The target is the NGG1p interacting factor NIF3 from Actinomycetes.

Target sequence: MLVIVCFVPLSHADAVRAALAGAGAGAMGAYTACSFSSSGEGRFRPEAGSTPFVGAEGQISVVDEVRVECVCPRELARAALEAMIAAHPYEEPAYHCYEALTLADLG

Starting binder sequence: SDDEIAFAAVRENVRRTLRRVREAYESRDRDRALWARLRRKMEYELAFLPRLAARLGGEAEEFYEFLLREYRRYFQ

A model of the two together, with the target as the first chain:
Amino acid sequence: MLVIVCFVPLSHADAVRAALAGAGAGAMGAYTACSFSSSGEGRFRPEAGSTPFVGAEGQISVVDEVRVECVCPRELARAALEAMIAAHPYEEPAYHCYEALTLADLG
Amino acid sequence: SDDEIAFAAVRENVRRTLRRVREAYESRDRDRALWARLRRKMEYELAFLPRLAARLGGEAEEFYEFLLREYRRYFQ
């Protein structure tokens, strides 16, 4: 079981959550589209040659962002990440995933 | 629906990506890293759209075919 984590501007969080859910992330028993979101601050400096959605070259940008996380079966994770990236407004979205144990894994 | 919300976001992203591609093409921009990023973004959009097209039909199917033609035009 993987956990997908991504960081998205507040204005596009619904779209990113929708893309993840549509790819099958966040399915837990009889529930679908499960996720957790936390508010925070994204910080980055666009450099020469970038085409940023937000911010200006050479300056630190500070953006209200949401950290979205959801569980995802490993076999769906590539498609879920691709869906998230397609729906994400950033040229280079920040994301990662990690392996997590559930009760079934602990025998 | 989640598919409609996702499609609206992808459509907005595609329009922005194509604008950047056309601007780079018209200015004869030779930045290889820029072109690789633009290609990669469009490839993600193309990978996702068929599933939306299968569920939504109509406009989403036409948009997928449109984007595929644009991709071939610039990156074939």

All structures and outcomes here are computed predictions, with nothing measured in a lab.

## Candidate 1

The starting binder takes two mutations, D to L at position 2 and A to R at position 47. D2, in its first helix, rests against target A18, while A47, in its second, grazes target E82.

The pair is predicted to be helpful, so this candidate becomes the template, the best design so far and the base for further mutations. Both residues keep their partners, though binder R55 loses a hydrogen bond to the backbone of target G22. Leucine may suit the nonpolar alanine, or arginine the acidic glutamate, but their effects cannot be separated.

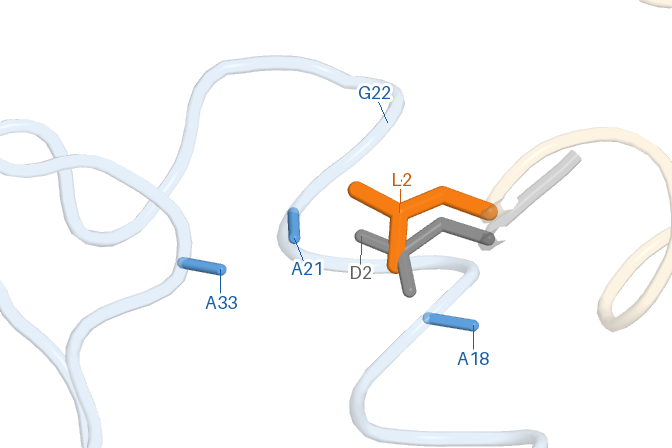
D to L at position 2, with the old side chain gray, the new one orange, and target A18, A21, G22 and A33 blue. Only one of the repeated predictions is pictured each time, with dashes for its possible hydrogen bonds; a bond that most other predictions lack is treated as absent in the text.

## Candidate 2

The mutations are I to Y at position 5 and N to I at position 13. In the template, I5 lies against target A18, and N13 hydrogen-bonds to the backbone of target A86, A87 and H88.

This candidate is expected to be a far weaker binder and is dropped. It cannot be placed reliably on the target. An isoleucine side chain cannot make asparagine's hydrogen bonds, a plausible cause, although the bulky tyrosine may also contribute.

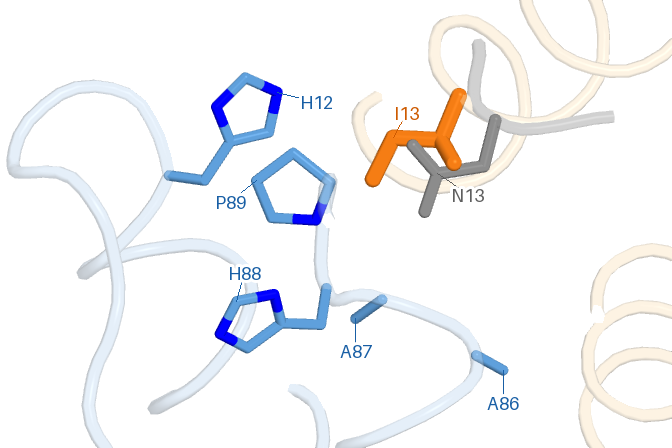
N to I at position 13, with target H12, A86, A87, H88 and P89.

## Candidate 3

R to E at position 51 reverses the charge of a binder residue that only brushes target A23 and A79.

The mutation is predicted to be very harmful, and the template stands. No dependable bound arrangement emerges. Such light contacts do not explain so large an effect, though a negative charge may be unwelcome beside these alanines and the acidic target E82.

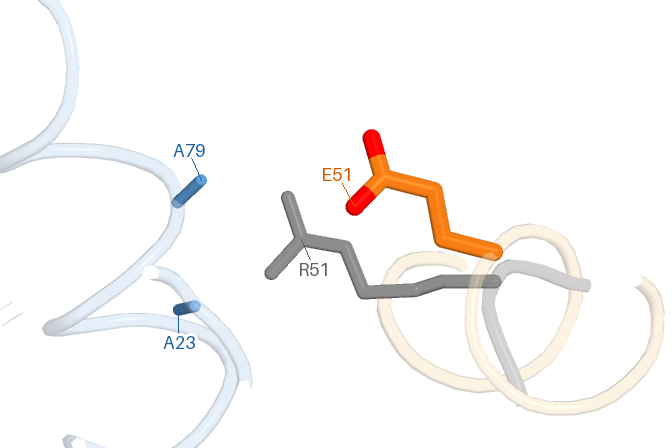
R to E at position 51, with target A23 and A79.

## Candidate 4

R to G at position 16 removes a binder side chain that leans on target F53.

The change is predicted to be harmless, but brings no gain and is not kept. G16 has no lasting contact with the target, which suggests that the contact with F53 is dispensable.

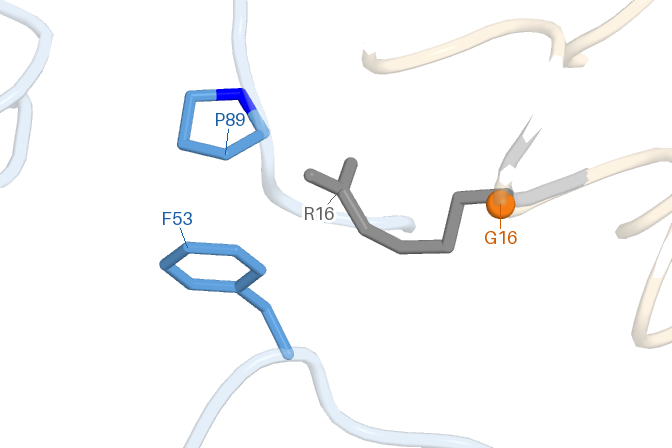
R to G at position 16, with target F53 and P89.

## Candidate 5

R to I at position 51 replaces the binder arginine that skims target A23 and A79.

A stronger binder is expected, and it becomes the template. I51 makes no persistent target contact, but binder F48 now reaches target A19, and binder R55 regains its bond to the backbone of target G22. Given the result with glutamate, a compact, uncharged residue here may let its neighbors settle against the target.

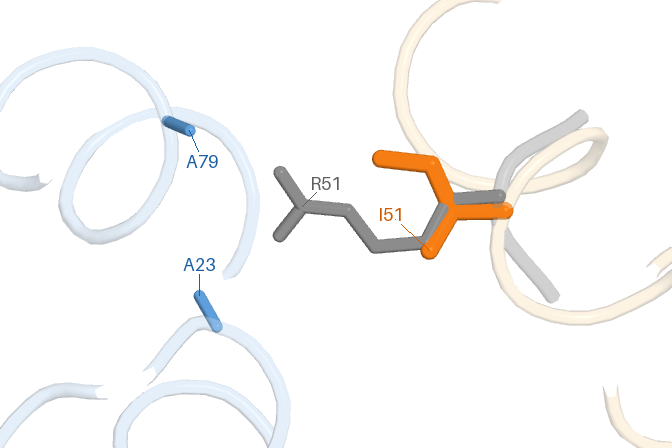
R to I at position 51, with target A23 and A79.

## Candidate 6

This candidate combines V to A at position 14 with E to A at position 45. Binder V14 has no regular partner on the target, and E45 only grazes target A86.

Together they are predicted to be helpful, and both enter the template. A14 stays off the target and A45 still grazes A86. Binder R16 loses its contact with target F53, R40 its salt bridge to target E92, and K41 its bond to the backbone of target I85. These losses do not explain the gain, though removing a charge beside a nonpolar patch might.

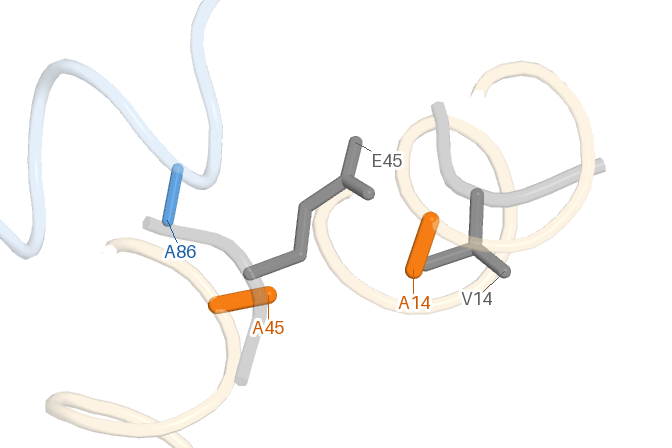
E to A at position 45 and V to A at position 14, with target A86.

## Candidate 7

Here the binder takes R to M at position 20 and R to G at position 47. R20 touches and hydrogen-bonds to target T51, while R47 lies against target E82 and forms a salt bridge with it.

Binding is expected to be about the same, so the template is unchanged. M20 keeps the contact with T51 without the hydrogen bond, and G47 leaves the interface. Neither polar interaction appears essential.

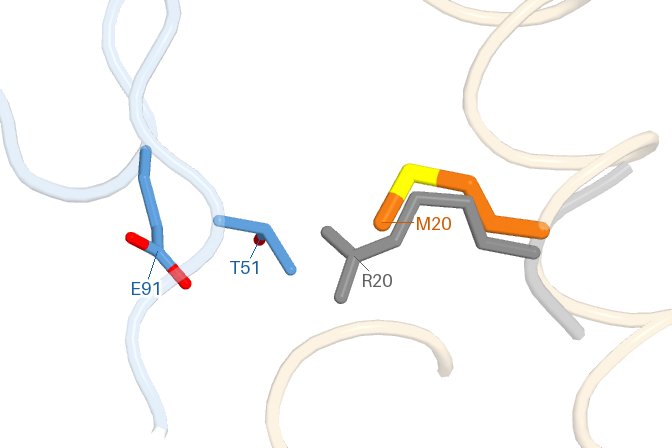
R to M at position 20, with target T51 and E91.

## Candidate 8

Y to K at position 44 replaces a binder ring that spans target E82, I85 and A86.

The prediction is a much weaker binder, which is set aside. K44 retains only I85. Binder R16 recovers target F53, but binder I5, A6 and F48 lose target A15, A18 and A19, respectively. A flexible, charged chain probably covers this largely nonpolar patch poorly and may shift the whole binder.

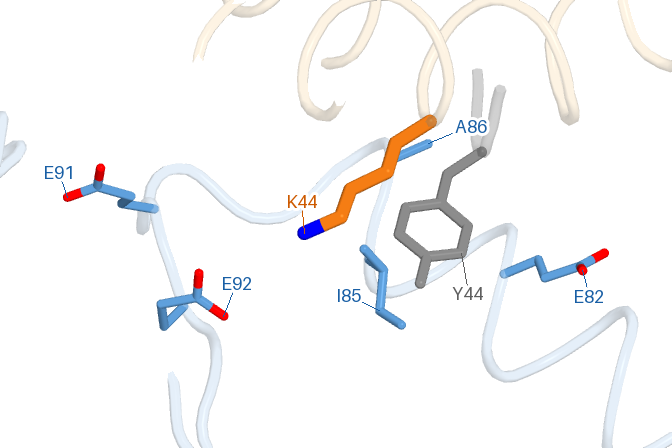
Y to K at position 44, with target E82, I85, A86, E91 and E92.

## Candidate 9

Two binder residues shrink, L to A at position 2 and A to G at position 45. L2 sits against target A18, and A45 lightly touches target A86.

The combination is predicted to be harmful and is not kept. A2 and G45 only brush those same partners. Binder I5 moves from target A18 to D14, binder A6 loses target A19, and binder R55 adds packing against target G22. Reduced nonpolar contact at position 2 or glycine's tendency to loosen a helix could be responsible.

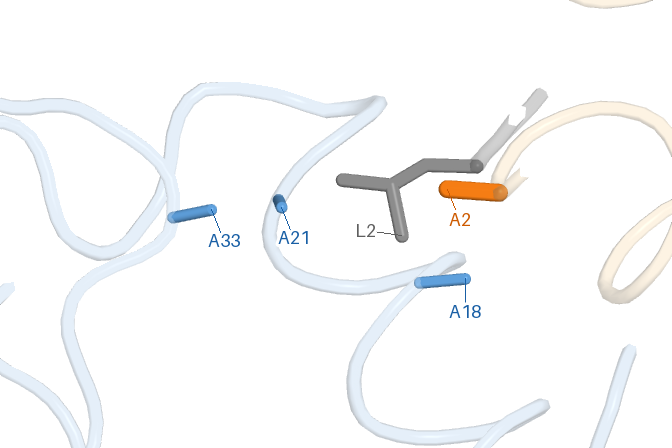
L to A at position 2, with target A18, A21 and A33.

## Candidate 10

A to F at position 45 accompanies F to S at position 48. Binder A45 skims target A86, while F48 covers target A19 and A83.

This candidate is expected to bind more weakly, leaving the template in place. F45 presses against A86, and S48 hydrogen-bonds to the backbone of target E82. The new contacts probably fail to replace a ring lying over the target's alanines, though neither mutation is tested alone.

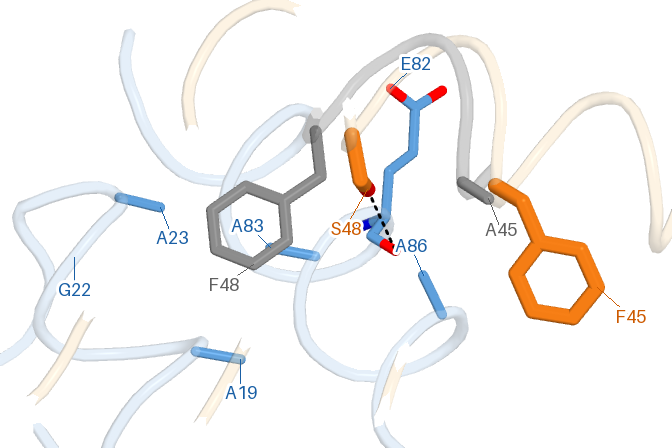
F to S at position 48 and A to F at position 45, with target A19, E82, A83 and A86 among the residues drawn.

## Candidate 11

The mutations are I to H at position 5 and A to V at position 45. Binder I5 contacts target A15 and A18, and A45 just reaches target A86.

They are predicted to be very harmful and are discarded. H5 lies against target D14 and A15, while V45 rests on A86. Binder R20 gains a hydrogen bond to the backbone of target T51, as K41 does to target I85 and H88. A polar ring on the alanine patch, or a branched valine at a close approach, may outweigh those bonds.

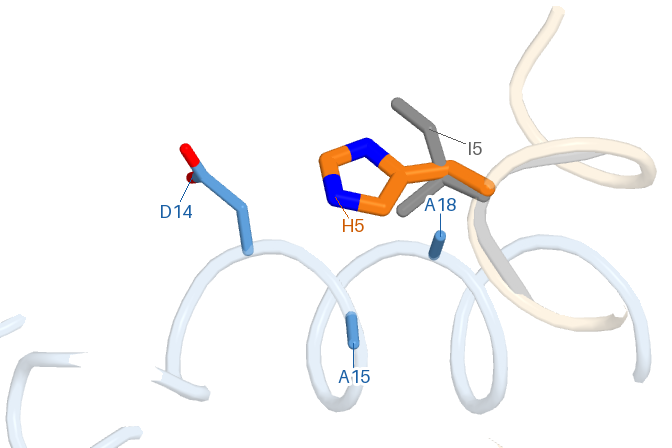
I to H at position 5, with target D14, A15 and A18.

## Candidate 12

Two binder residues grow, A to M at position 6 and A to L at position 9. A6 sits against target A18 and A19, and A9 against target A87.

A far weaker binder is expected, and the template stays. The prediction finds no trustworthy placement on the target. The helices probably approach too closely here to fit one or both larger side chains.

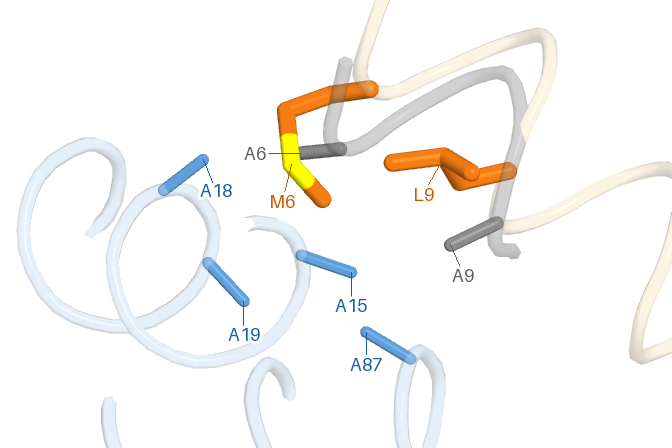
A to M at position 6 and A to L at position 9, with target A15, A18, A19 and A87.

## Candidate 13

This candidate pairs W to R at position 35 with Y to P at position 44. Binder W35 has no consistent target contact, while Y44 lies across target E82, I85 and A86.

The pair is predicted to be helpful and joins the template. R35 stays off the target, P44 contacts E82 and I85, and binder R40 regains its salt bridge to target E92. Proline often disrupts helices, but like tyrosine and unlike lysine it offers an uncharged ring, which may suit this patch. The gain could also come indirectly from position 35.

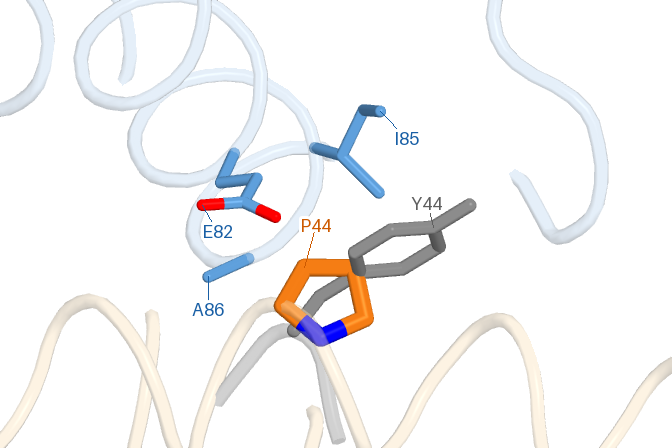
Y to P at position 44, with target E82, I85 and A86.

## Candidate 14

E to R at position 23 comes with R to A at position 47. Binder E23 has no stable target partner, and R47 rests against target E82.

The mutations are predicted to be harmless, with no advantage, and are not adopted. R23 also lacks a partner, while A47 still touches E82. As with glycine earlier, position 47 seems not to need a long, charged side chain.

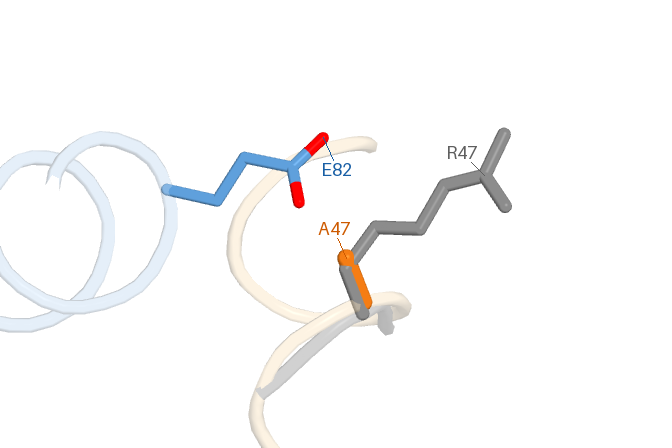
R to A at position 47, with target E82.

## Candidate 15

The binder takes A to V at position 6 and R to S at position 20. A6 meets target A18 and A19, while R20 touches and hydrogen-bonds to target T51.

Much weaker binding is expected, so neither is kept. V6 holds the same partners, and S20 only grazes T51. Binder E12 gains a hydrogen bond to target H12, but binder I5 loses target A18 and binder A9 loses target A87. Since methionine is tolerated at position 20, the likelier cause is valine wedging the helices apart, although serine may contribute.

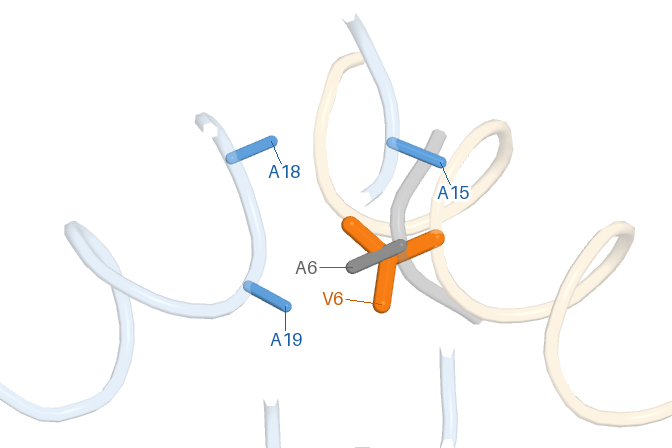
A to V at position 6, with target A15, A18 and A19.

## Candidate 16

The mutations are R to P at position 20 and P to E at position 44. Binder R20 rests on and hydrogen-bonds to target T51, and P44 contacts target E82 and I85.

This pair is predicted to be harmful, and the template holds. P20 loses T51, E44 keeps only I85, and binder A6 and F48 lose target A18 and A19, respectively. Binder K41 gains a bond to the backbone of target E91. The losses resemble those with lysine at position 44, suggesting that either charge fits poorly, but proline may also distort the first helix.

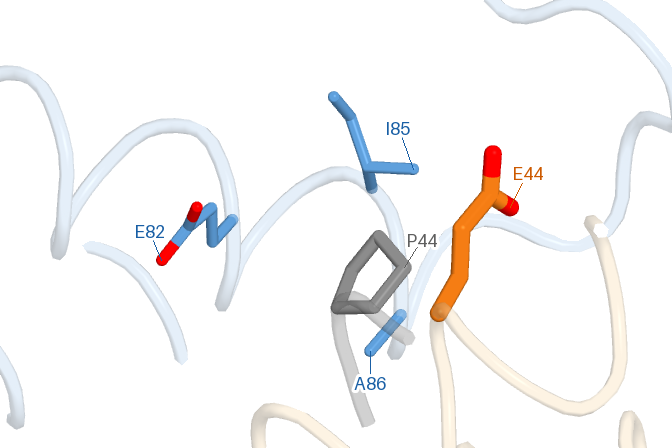
P to E at position 44, with target E82, I85 and A86.

## Candidate 17

F to W at position 48 enlarges the binder ring that covers target A19, A83 and A86.

The candidate is expected to be a weaker binder and is dropped. W48 keeps A19 and A83 but loses A86, so the larger ring probably fits this shallow surface less well.

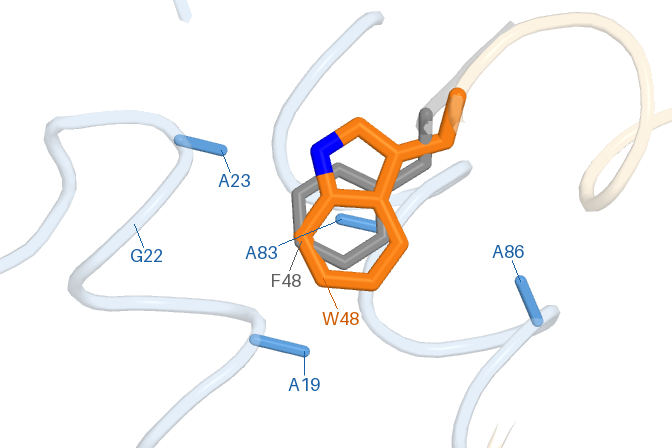
F to W at position 48, with target A19, G22, A23, A83 and A86.

## Candidate 18

K to R at position 41 is combined with R to A at position 47. Binder K41 hydrogen-bonds to the backbone of target I85, H88 and Y90, while R47 touches target E82.

The predicted effect is neutral, and the template is retained. R41 preserves those bonds and also lies against target I85 and E91. A47 keeps E82, while binder R40 loses its salt bridge to target E92. Either basic residue at position 41 appears able to serve the backbone carbonyls.

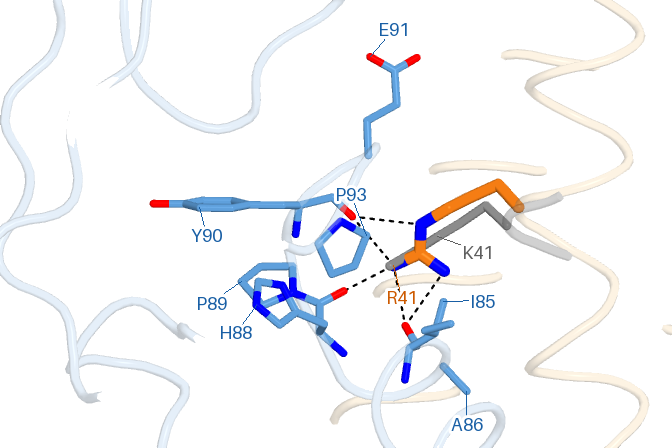
K to R at position 41, with target I85, H88, Y90, E91 and their neighbors.

## Candidate 19

I to F at position 5 is paired with F to V at position 48. Binder I5 sits on target A15 and A18, and F48 on target A19, A83 and A86.

The combination is predicted to be very harmful and is not carried forward. F5 only skims its alanines, and V48 retains just A83. Both sites lose nonpolar contact, suggesting that shape matters as well as hydrophobicity, though each mutation's share is unknown.

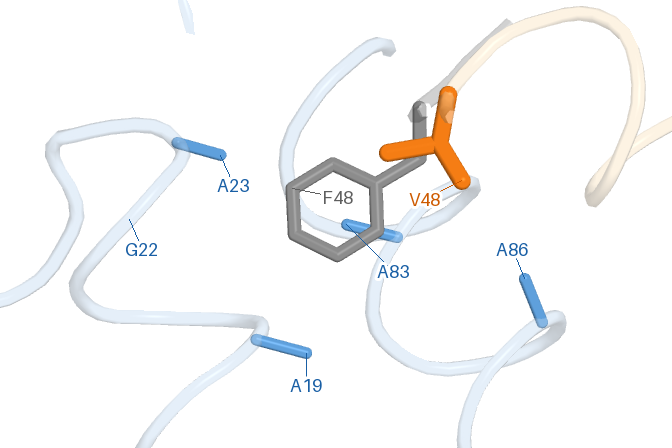
F to V at position 48, with target A19, G22, A23, A83 and A86.

## The final template

Candidate 13 is the best design overall and is expected to be a far stronger binder than the start. It differs from the start in carrying L2, A14, R35, P44, A45, R47 and I51, and its interface is predicted with confidence.

Final binder sequence: SLDEIAFAAVRENARRTLRRVREAYESRDRDRALRARLRRKMEPALRFLPILAARLGGEAEEFYEFLLREYRRYFQ

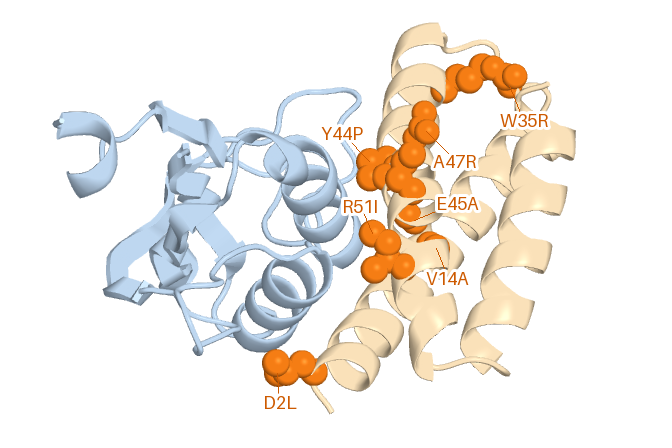
The whole final complex, with the target pale blue, the binder pale orange and the side chains that differ from the start as orange spheres.

## What this target wants

The predictions favor a close, nonpolar fit to the target's alanine-rich helices. On the binder's first helix, that means leucine at position 2 and isoleucine at 5 against the patch around target A18, alanines at 6 and 9 where the helices meet, and valine at 10, never varied, against target A86 and A87. On the second helix, they favor phenylalanine at 48 over target A19, A83 and A86, and an uncharged ring at 44 against target E82 and I85. At the margins, isoleucine is preferred at binder position 51, and alanine appears suitable at 45.

Along the adjoining target loop, the favored designs donate hydrogen bonds to the backbone around H88, using binder N13 and lysine or arginine at 41. Binder R37 pairs with target E91 and binder R55 bonds to target G22, but neither is tested. Binder positions 16 and 47 are permissive, and 20 accepts methionine.

The predictions disfavor glutamate at binder position 51, lysine at 44 and tryptophan at 48, each tested alone. Paired mutations argue less directly against larger residues at 6 and 9, aromatic rings at 5, small residues at 48, glutamate at 44 and the loss of N13. Extra hydrogen bonds elsewhere do not appear to make up for a disturbed fit over the target's alanines.